Designing a minibinder against a bacterial ribonuclease P protein

The target is the ribonuclease P protein component from Alphaproteobacteria.

Target sequence: MSAAYTTMSRRADFLAANRGIRVARPGFVLLANANGGKGQRAGITVTKKIGNAVVRNRMKRRFRALLRELLPDHGLADTDHVLIGRDNGVEREFARLREELIAALGRAREGKGDPPRGARGRKGGGKGRGGNRNAVRAGGAGTP

Starting binder sequence: SVEELERIAQALSNLDDILEKLVDETPDPGDPNRIIYERQIEIIDAFGDRLDADYDAAKAALAQ

Predicted complex (target, then binder):
């Protein structure tokens, strides 16, 4: 069986994904960014505001299961896919998340995502944009 | 206790992060080491599911 995707690990690639297509849903935000022929890749960001380590690990496992299941048939070719966890995703029914991610991937494939956030007026700084010293570390930061 | 379960979850999160980095650094899908890392991630996921059940039970008992 073919692998669905490779795991993204480089912080720069997570930051670059913010310049791609963004589709927000109650349980997650999907970022989709063309990567110049590197195949399907995926990453997950779950910040500490989501909850404690038990809650965050559960969300990561659920998102991994969704990506493994859905990217083969619904993923975008040569694209970095990032799922960012949201509060409403913590206890959201898995079947619901599945349906929403399928739809979000479809919108991303059609180029119908949200407008880029912070794309103008803040080129020297701001969240998730190309500021060198202001780059935000991608998820996976542990609690102490 | 709930606090002990949270500490275990943090340790699993740290190990998962290490293993995911090792997989990414081993790009050949046939590399024996990559296969080992991926299997270990599956084991950690299965253990995490059991930990979730224990955590949910502990929280439910406190809500009684």
């Amino acid at each position: 069986m073919s692998a669905a995707y490779t795991t993204m690990s480089r912080r720069a690639d997570f930051l670059a994904a913010n310049r791609g297509i963004r589709v927000a849903r109650p349980g997650f935000v999907l970022l989709a960014n063309a990567n110049g022929g590197k195949g399907q890749r995926a990453g997950i960001t779950v910040t500490k505001k989501i909850g404690n380590a038990v809650v965050r690990n559960r969300m990561k496992r659920r998102f991994r299961a969704l990506l493994r299941e859905l990217l083969p048939d619904h993923g975008l070719a040569d694209t970095d896919h990032v799922l960012i966890g949201r509060d409403n995703g913590v206890e959201r029914e898995f079947a619901r998340l599945r349906e929403e991610l399928i739809a979000a991937l479809g919108r991303a494939r059609e180029g119908k995502g949200d407008p880029p956030r912070g794309a103008r007026g803040r080129k020297g700084g701001g969240k998730g944009r190309g500021g060198n010293r202001n780059a935000v570390r991608a998820g996976g930061a542990g609690t102490p | 206790s709930v606090e002990e379960l949270e500490r275990i979850a943090q340790a699993l999160s740290n190990l998962d992060d290490i293993l995911e980095k090792l997989v990414d650094e081993t790009p050949d899908p046939g590399d024996p080491n990559r296969i080992i890392y991926e299997r270990q991630i599956e084991i950690i996921d299965a253990f995490g599911d059991r930990l979730d059940a224990d955590y949910d039970a502990a929280k439910a008992a406190l809500a009684q």

All structures here are computed, so every effect on binding is a prediction, not a measurement.

The first variant changes Asp24 to Met in the binder's first helix, where the aspartate hydrogen-bonds to and rests against target Ser9. Its rank is essentially unchanged, and the starting design remains the reference. Methionine still touches Ser9 but loses the hydrogen bond, which therefore seems dispensable in this design.

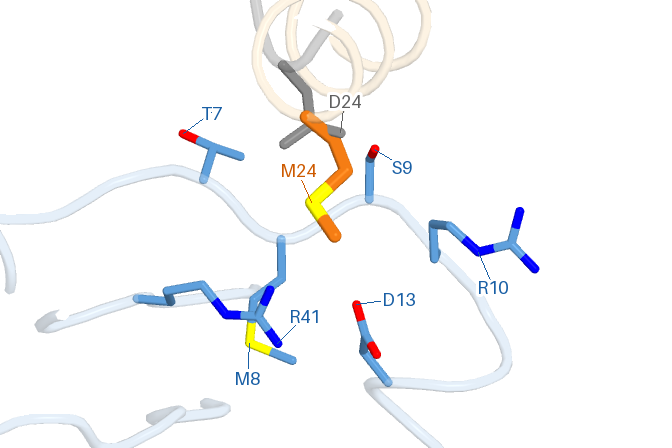
Asp24 to Met near target Ser9 and Arg10, with the old side chain gray, the new one orange and target residues blue. The close-ups each come from a single predicted structure, whose polar contacts are dashed; the text counts only contacts that most of the models share.

Binder Ala9 lies against target Ala53 and Val54, with a backbone hydrogen bond to target Asn57. Changing Ala9 to Phe leaves the modelled interaction about as strong, and the reference stands. The ring touches only Val54, and binder Gln10 loses contact with Ala53, so the added bulk apparently buys nothing.

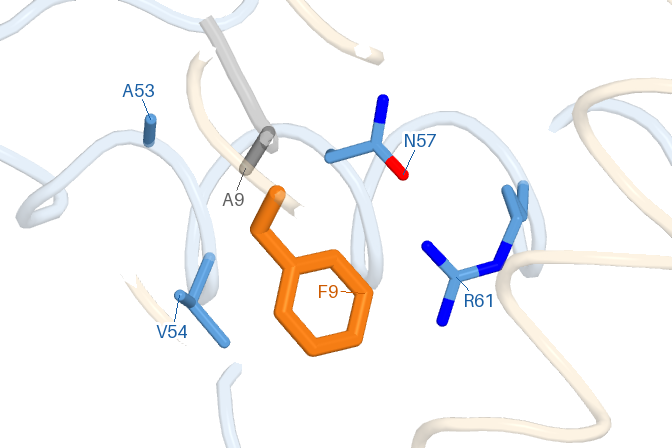
Ala9 to Phe beside target Ala53, Val54 and Asn57.

The next variant combines Ser13 to Asn with Lys59 to Met. Ser13 hydrogen-bonds to target Asn57, while Lys59, in the binder's second helix, has no lasting target contact. The variant ranks far higher and becomes the reference. Asn13 keeps the bond to Asn57, packs against it and also hydrogen-bonds to the backbone of target Ala53. Binder Gln10, Glu20 and Ile41 gain contacts with target Arg56, Thr7 and Arg64, respectively. The longer amide plausibly seats the helix better, although a contribution from Met59, still out of contact, cannot be excluded.

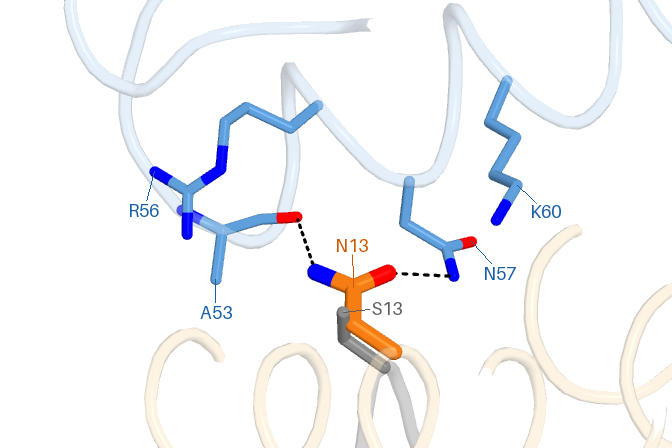
Ser13 to Asn among target Ala53, Arg56, Asn57 and Lys60.

In the second helix, Asp49 to Ser replaces a residue that forms a salt bridge with target Arg61. The modelled interaction gets much weaker. Serine hardly reaches the arginine, and binder Ile41 loses its contact with target Arg64. A short, neutral side chain probably cannot stand in for the carboxylate.

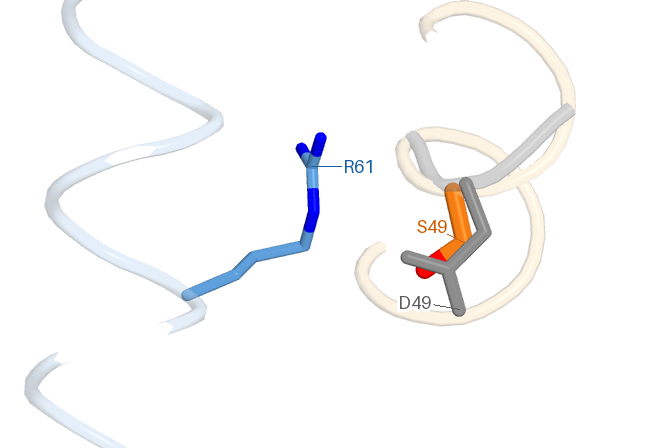
Asp49 to Ser opposite target Arg61.

Ala61 to Glu alters a site near the binder's C-terminus that makes no persistent contact with the target. The substitution is expected to enhance affinity, and it joins Asn13 and Met59 in the new reference. Glutamate also stays clear of the target, so contacts do not explain the gain. Extra negative charge may favor approach to this basic protein.

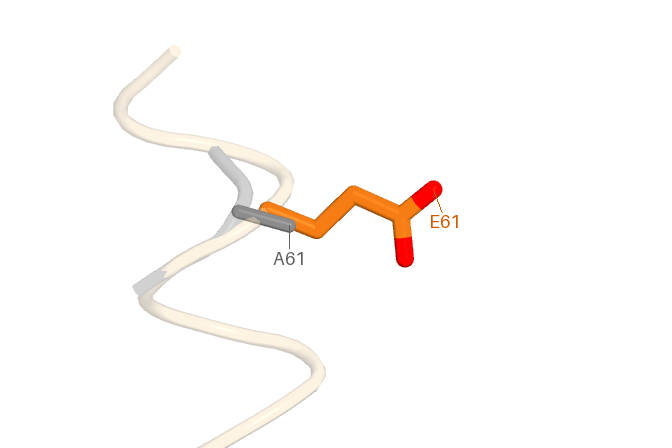
Ala61 to Glu, with no target residue close enough to be drawn.

Binder Gly48, in the second helix, hydrogen-bonds through its backbone to target Arg61. With Gly48 to Glu, the design ranks far lower. No reliable binding arrangement emerges. Although an acid might seem suited to a neighboring arginine, there is probably too little room for it.

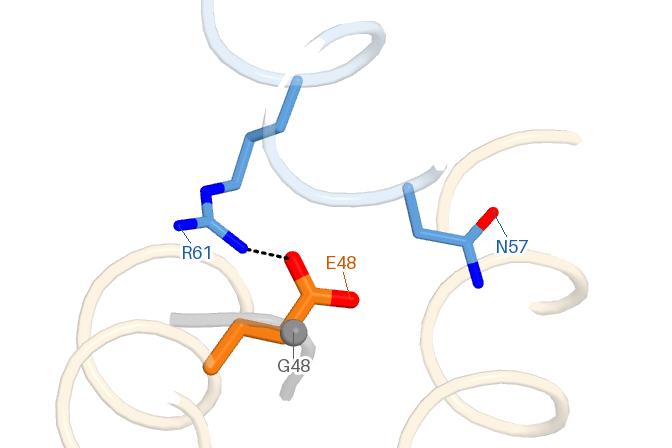
Gly48 to Glu near target Asn57 and Arg61.

Gly48 to Tyr puts an aromatic ring at the same point of backbone contact with target Arg61. It is expected to reduce affinity sharply. The ring lies against target Asn57 and Arg61, and binder Asp45 gains bonds to Arg61. However, binder Asn13 loses its hydrogen bond to Asn57, and binder Glu20 lets go of target Thr7 and Lys60. The bulk seems to displace the first helix.

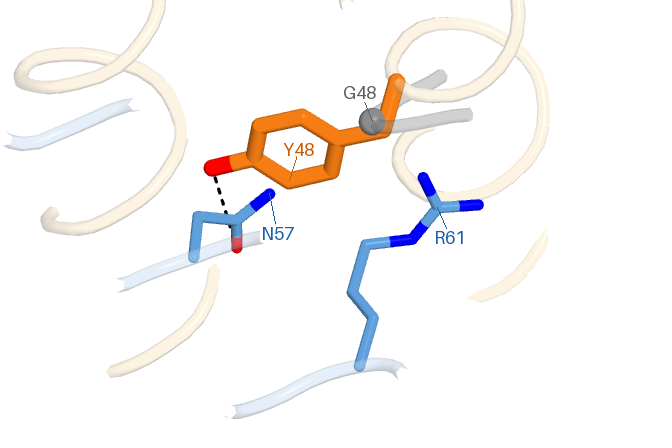
Gly48 to Tyr beside target Asn57 and Arg61.

Lys21 to Leu is paired with Asp52 to Ser. The lysine rests on target Ser9, and the aspartate forms salt bridges with target Arg58 and Arg61. This variant ranks lower. Leu21 only grazes Ser9, and Ser52 retains just a hydrogen bond to Arg61. A new salt bridge from binder Asp24 to target Arg10 apparently fails to compensate. Lost charge pairing is a likely cause, but either substitution could contribute.

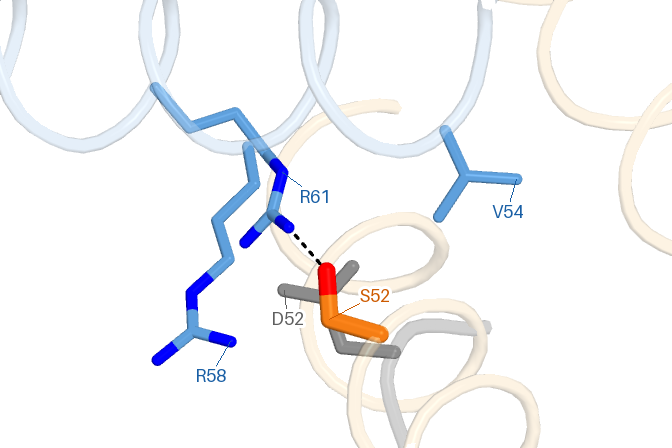
Asp52 to Ser near target Val54, Arg58 and Arg61.

Binder Glu20 touches Thr7 in the target's N-terminal loop and forms salt bridges with Lys60 and Arg64 on a target helix. Changing Glu20 to Tyr makes the modelled interaction much weaker. Tyrosine only leans on Arg64, while binder Asp16, Lys21 and Val23 also lose contacts. The glutamate's charge and reach probably help hold the binder against both regions.

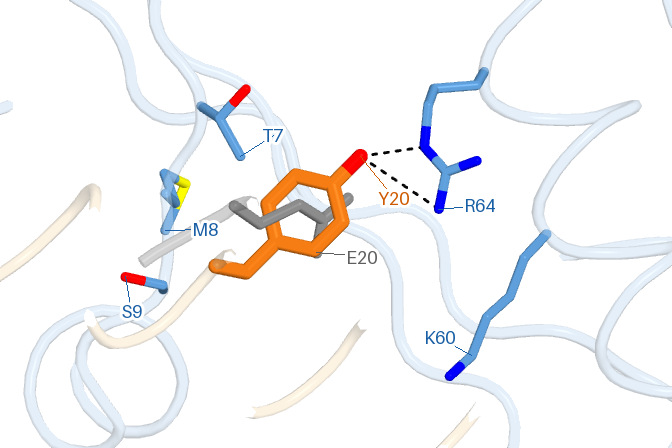
Glu20 to Tyr near target Thr7, Lys60 and Arg64.

Asp49 to Gln and Asp56 to Tyr together replace the salt-bridge partners of target Arg61 and Arg58, respectively. A large reduction in affinity is expected. The binder has no dependable placement on the target. Removing charge from this face of the second helix is the likely problem, though the two effects cannot be separated.

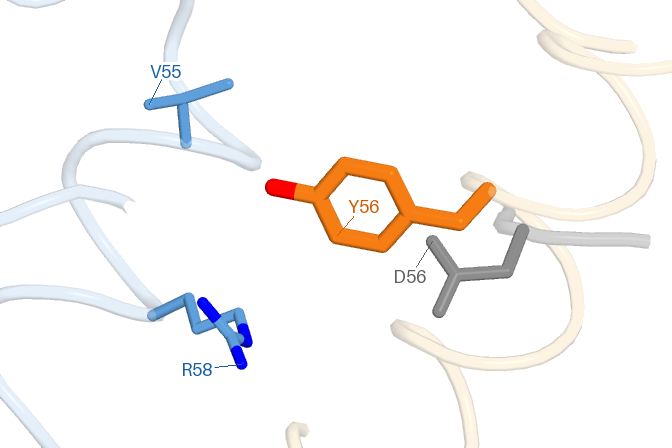
Asp56 to Tyr beside target Val55 and Arg58.

Another variant joins Glu20 to Asn with Glu42 to Gln. Glu20 contacts target Thr7, Lys60 and Arg64, whereas Glu42 only skims target Arg68. The pair ranks far below the reference. Asn20 touches and hydrogen-bonds to Thr7 but makes no salt bridges, and Gln42 has no stable contact. As with tyrosine, the missing charge at position 20 probably matters, although both substitutions remove an acid.

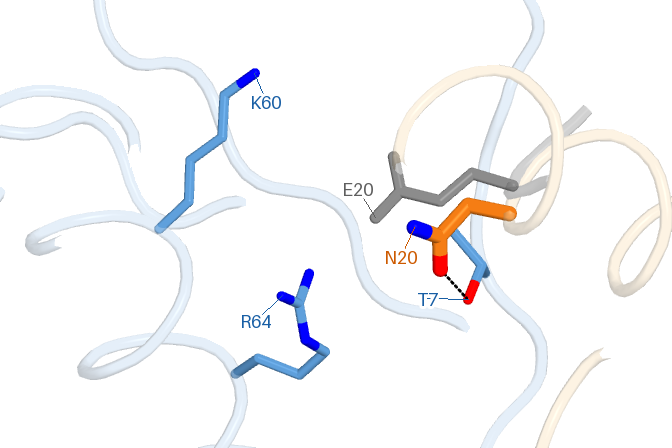
Glu20 to Asn among target Thr7, Lys60 and Arg64.

Arg34 to Lys and Ile41 to Asp both fall in the second helix. Arg34 lies against and hydrogen-bonds to target Thr6, and Ile41 packs against target Arg64. The modelled interaction becomes much weaker, with no convincing bound structure. Lysine may not reproduce arginine's hydrogen bonding, and aspartate may be a poor replacement for a nonpolar surface, even beside a positive charge.

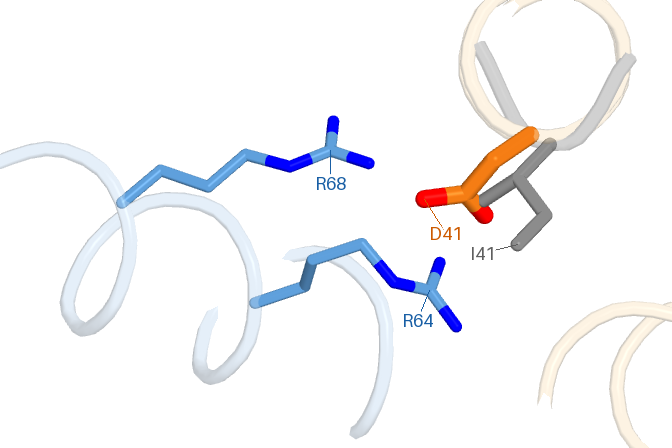
Ile41 to Asp near target Arg64 and Arg68, with the variant overlaid on the reference pose.

Asp49 to Lys with Asp56 to Leu again changes the acids facing target Arg61 and Arg58. The result ranks far lower. Lys49 scarcely meets Arg61, and Leu56 makes no sustained contact. Every replacement tried at position 49 removes the salt bridge, and lysine may add repulsion.

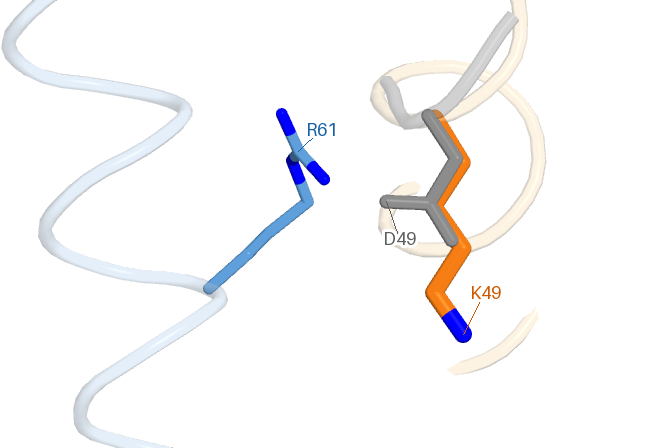
Asp49 to Lys opposite target Arg61.

Lys21 to Glu alters the binder residue resting on target Ser9, and the accompanying Ile35 to Gln alters one with no regular target contact. Together they are expected to reduce affinity. Glu21 merely brushes Ser9, and Gln35 remains out of contact. Weaker packing on the target loop or within the binder could be responsible, and added negative charge evidently does not guarantee a gain.

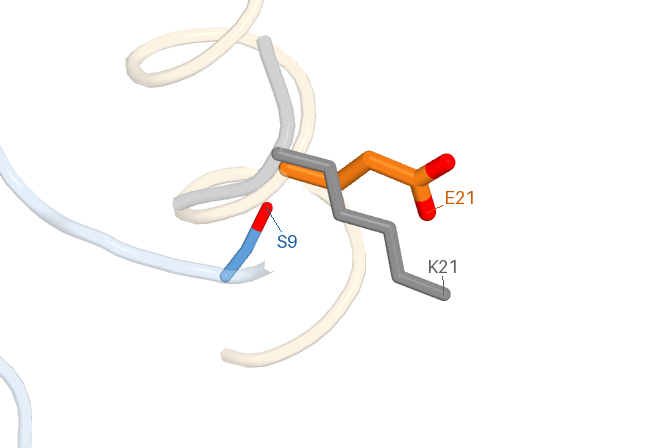
Lys21 to Glu beside target Ser9.

Asp16 to Gly and Glu20 to Lys change neighboring turns of the first helix, where both acids pair with target Lys60 and Arg64. This design ranks much lower, and its position on the target is uncertain. Lysine probably repels the basic patch, while glycine removes a charge partner and may loosen the helix.

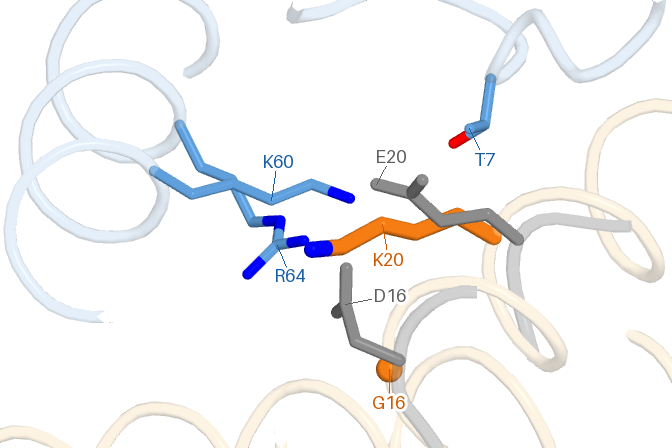
Asp16 to Gly and Glu20 to Lys near target Thr7, Lys60 and Arg64, overlaid on the reference pose.

Val23 to Thr is combined with Asp24 to Ser. Val23 sits against target Thr7, and Asp24 now hydrogen-bonds to both the side chain and backbone of target Ser9. The modelled interaction gets far weaker, and no trustworthy complex is predicted. Since methionine was tolerated at position 24, the nonpolar contact of Val23 may matter more, but that comparison involves a different reference and a different replacement.

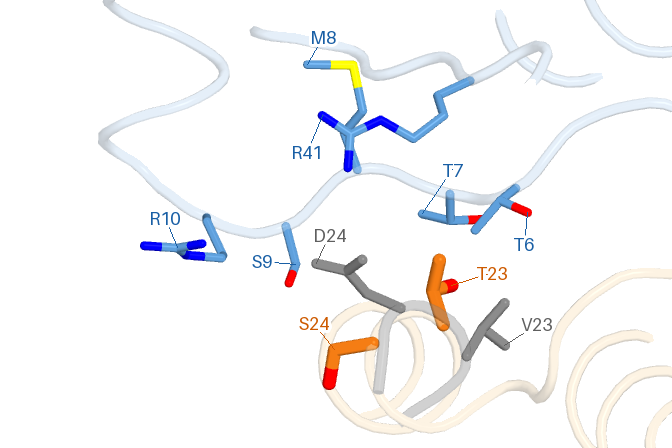
Val23 to Thr and Asp24 to Ser near target Thr7, Ser9 and Arg10, overlaid on the reference pose.

Lys21 to Tyr and Pro29 to Tyr place rings at the contact with target Ser9 and at a binder loop site with no consistent target contact. The variant ranks lower. Tyr21 only glances off Ser9, Tyr29 brushes target Ala3, Ala4 and Tyr5, and binder Val23 loses target Thr7. These light contacts seem a poor exchange for the earlier packing.

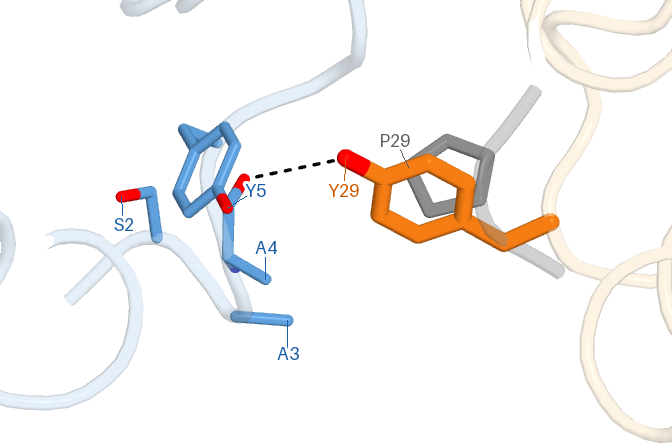
Pro29 to Tyr near target Ala3, Ala4 and Tyr5.

Glu20 to Tyr returns alongside Gly48 to Leu, affecting the salt bridges to target Lys60 and Arg64 and the backbone bond to target Arg61. The combination is expected to reduce affinity greatly, and it yields no well-defined binding mode. Tyr20 is already very unfavorable alone, and leucine probably crowds position 48 as the other side chains do.

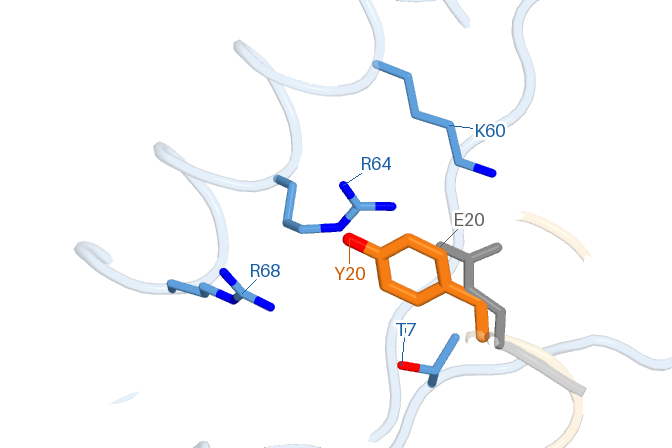
Glu20 to Tyr near target Thr7, Lys60 and Arg64, with the variant overlaid on the reference pose.

Asp52 to Arg reverses the charge of a binder residue paired with target Arg58 and Arg61. The modelled interaction gets weaker. Arg52 finds a salt bridge with target Glu91 but lies close to Arg58, which loses its bridge to binder Asp56. Like-charge repulsion and lost pairing probably outweigh the new bond.

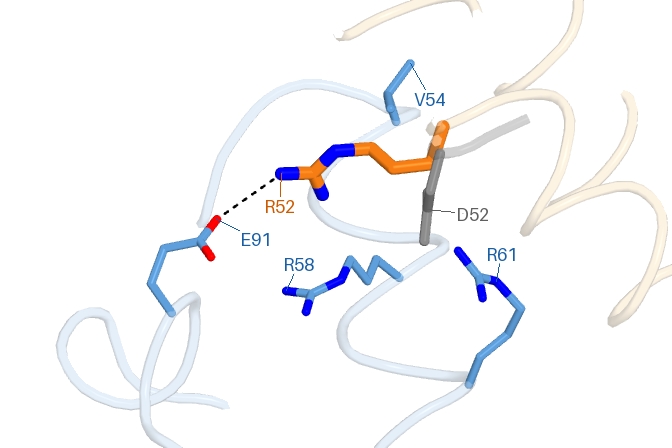
Asp52 to Arg among target Arg58, Arg61 and Glu91.

The best design overall carries Ser13 to Asn, Lys59 to Met and Ala61 to Glu. It ranks far above the starting design, and its interface is predicted with confidence.

Final binder sequence: SVEELERIAQALNNLDDILEKLVDETPDPGDPNRIIYERQIEIIDAFGDRLDADYDAAMAELAQ

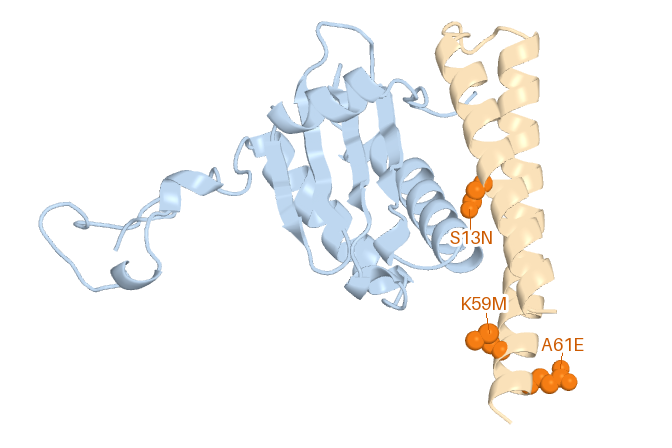
The final complex, with the target pale blue, the binder pale orange and side chains that differ from the start shown as orange spheres.

For this target, the predictions favor an acidic face against its basic helix. Binder Asp16 and Glu20 pair with target Lys60 and Arg64, while binder Asp49, Asp52 and Asp56 serve target Arg58 and Arg61. The evidence is clearest at positions 20, 49 and 52, each tested alone. Glycine is favored at position 48, where the backbone meets target Arg61, and asparagine at position 13, where an amide can engage target Ala53 and Asn57.

Paired substitutions suggest, less firmly, keeping nonpolar Val23 and Ile41 on the binder, along with Lys21 and Arg34 against the target's N-terminal loop. An extra acid helps at binder position 61, away from the interface. The predictions argue against neutralizing or reversing the interface acids that pair with the target's basic helix, adding bulk at position 48, or trading established salt bridges for new packing.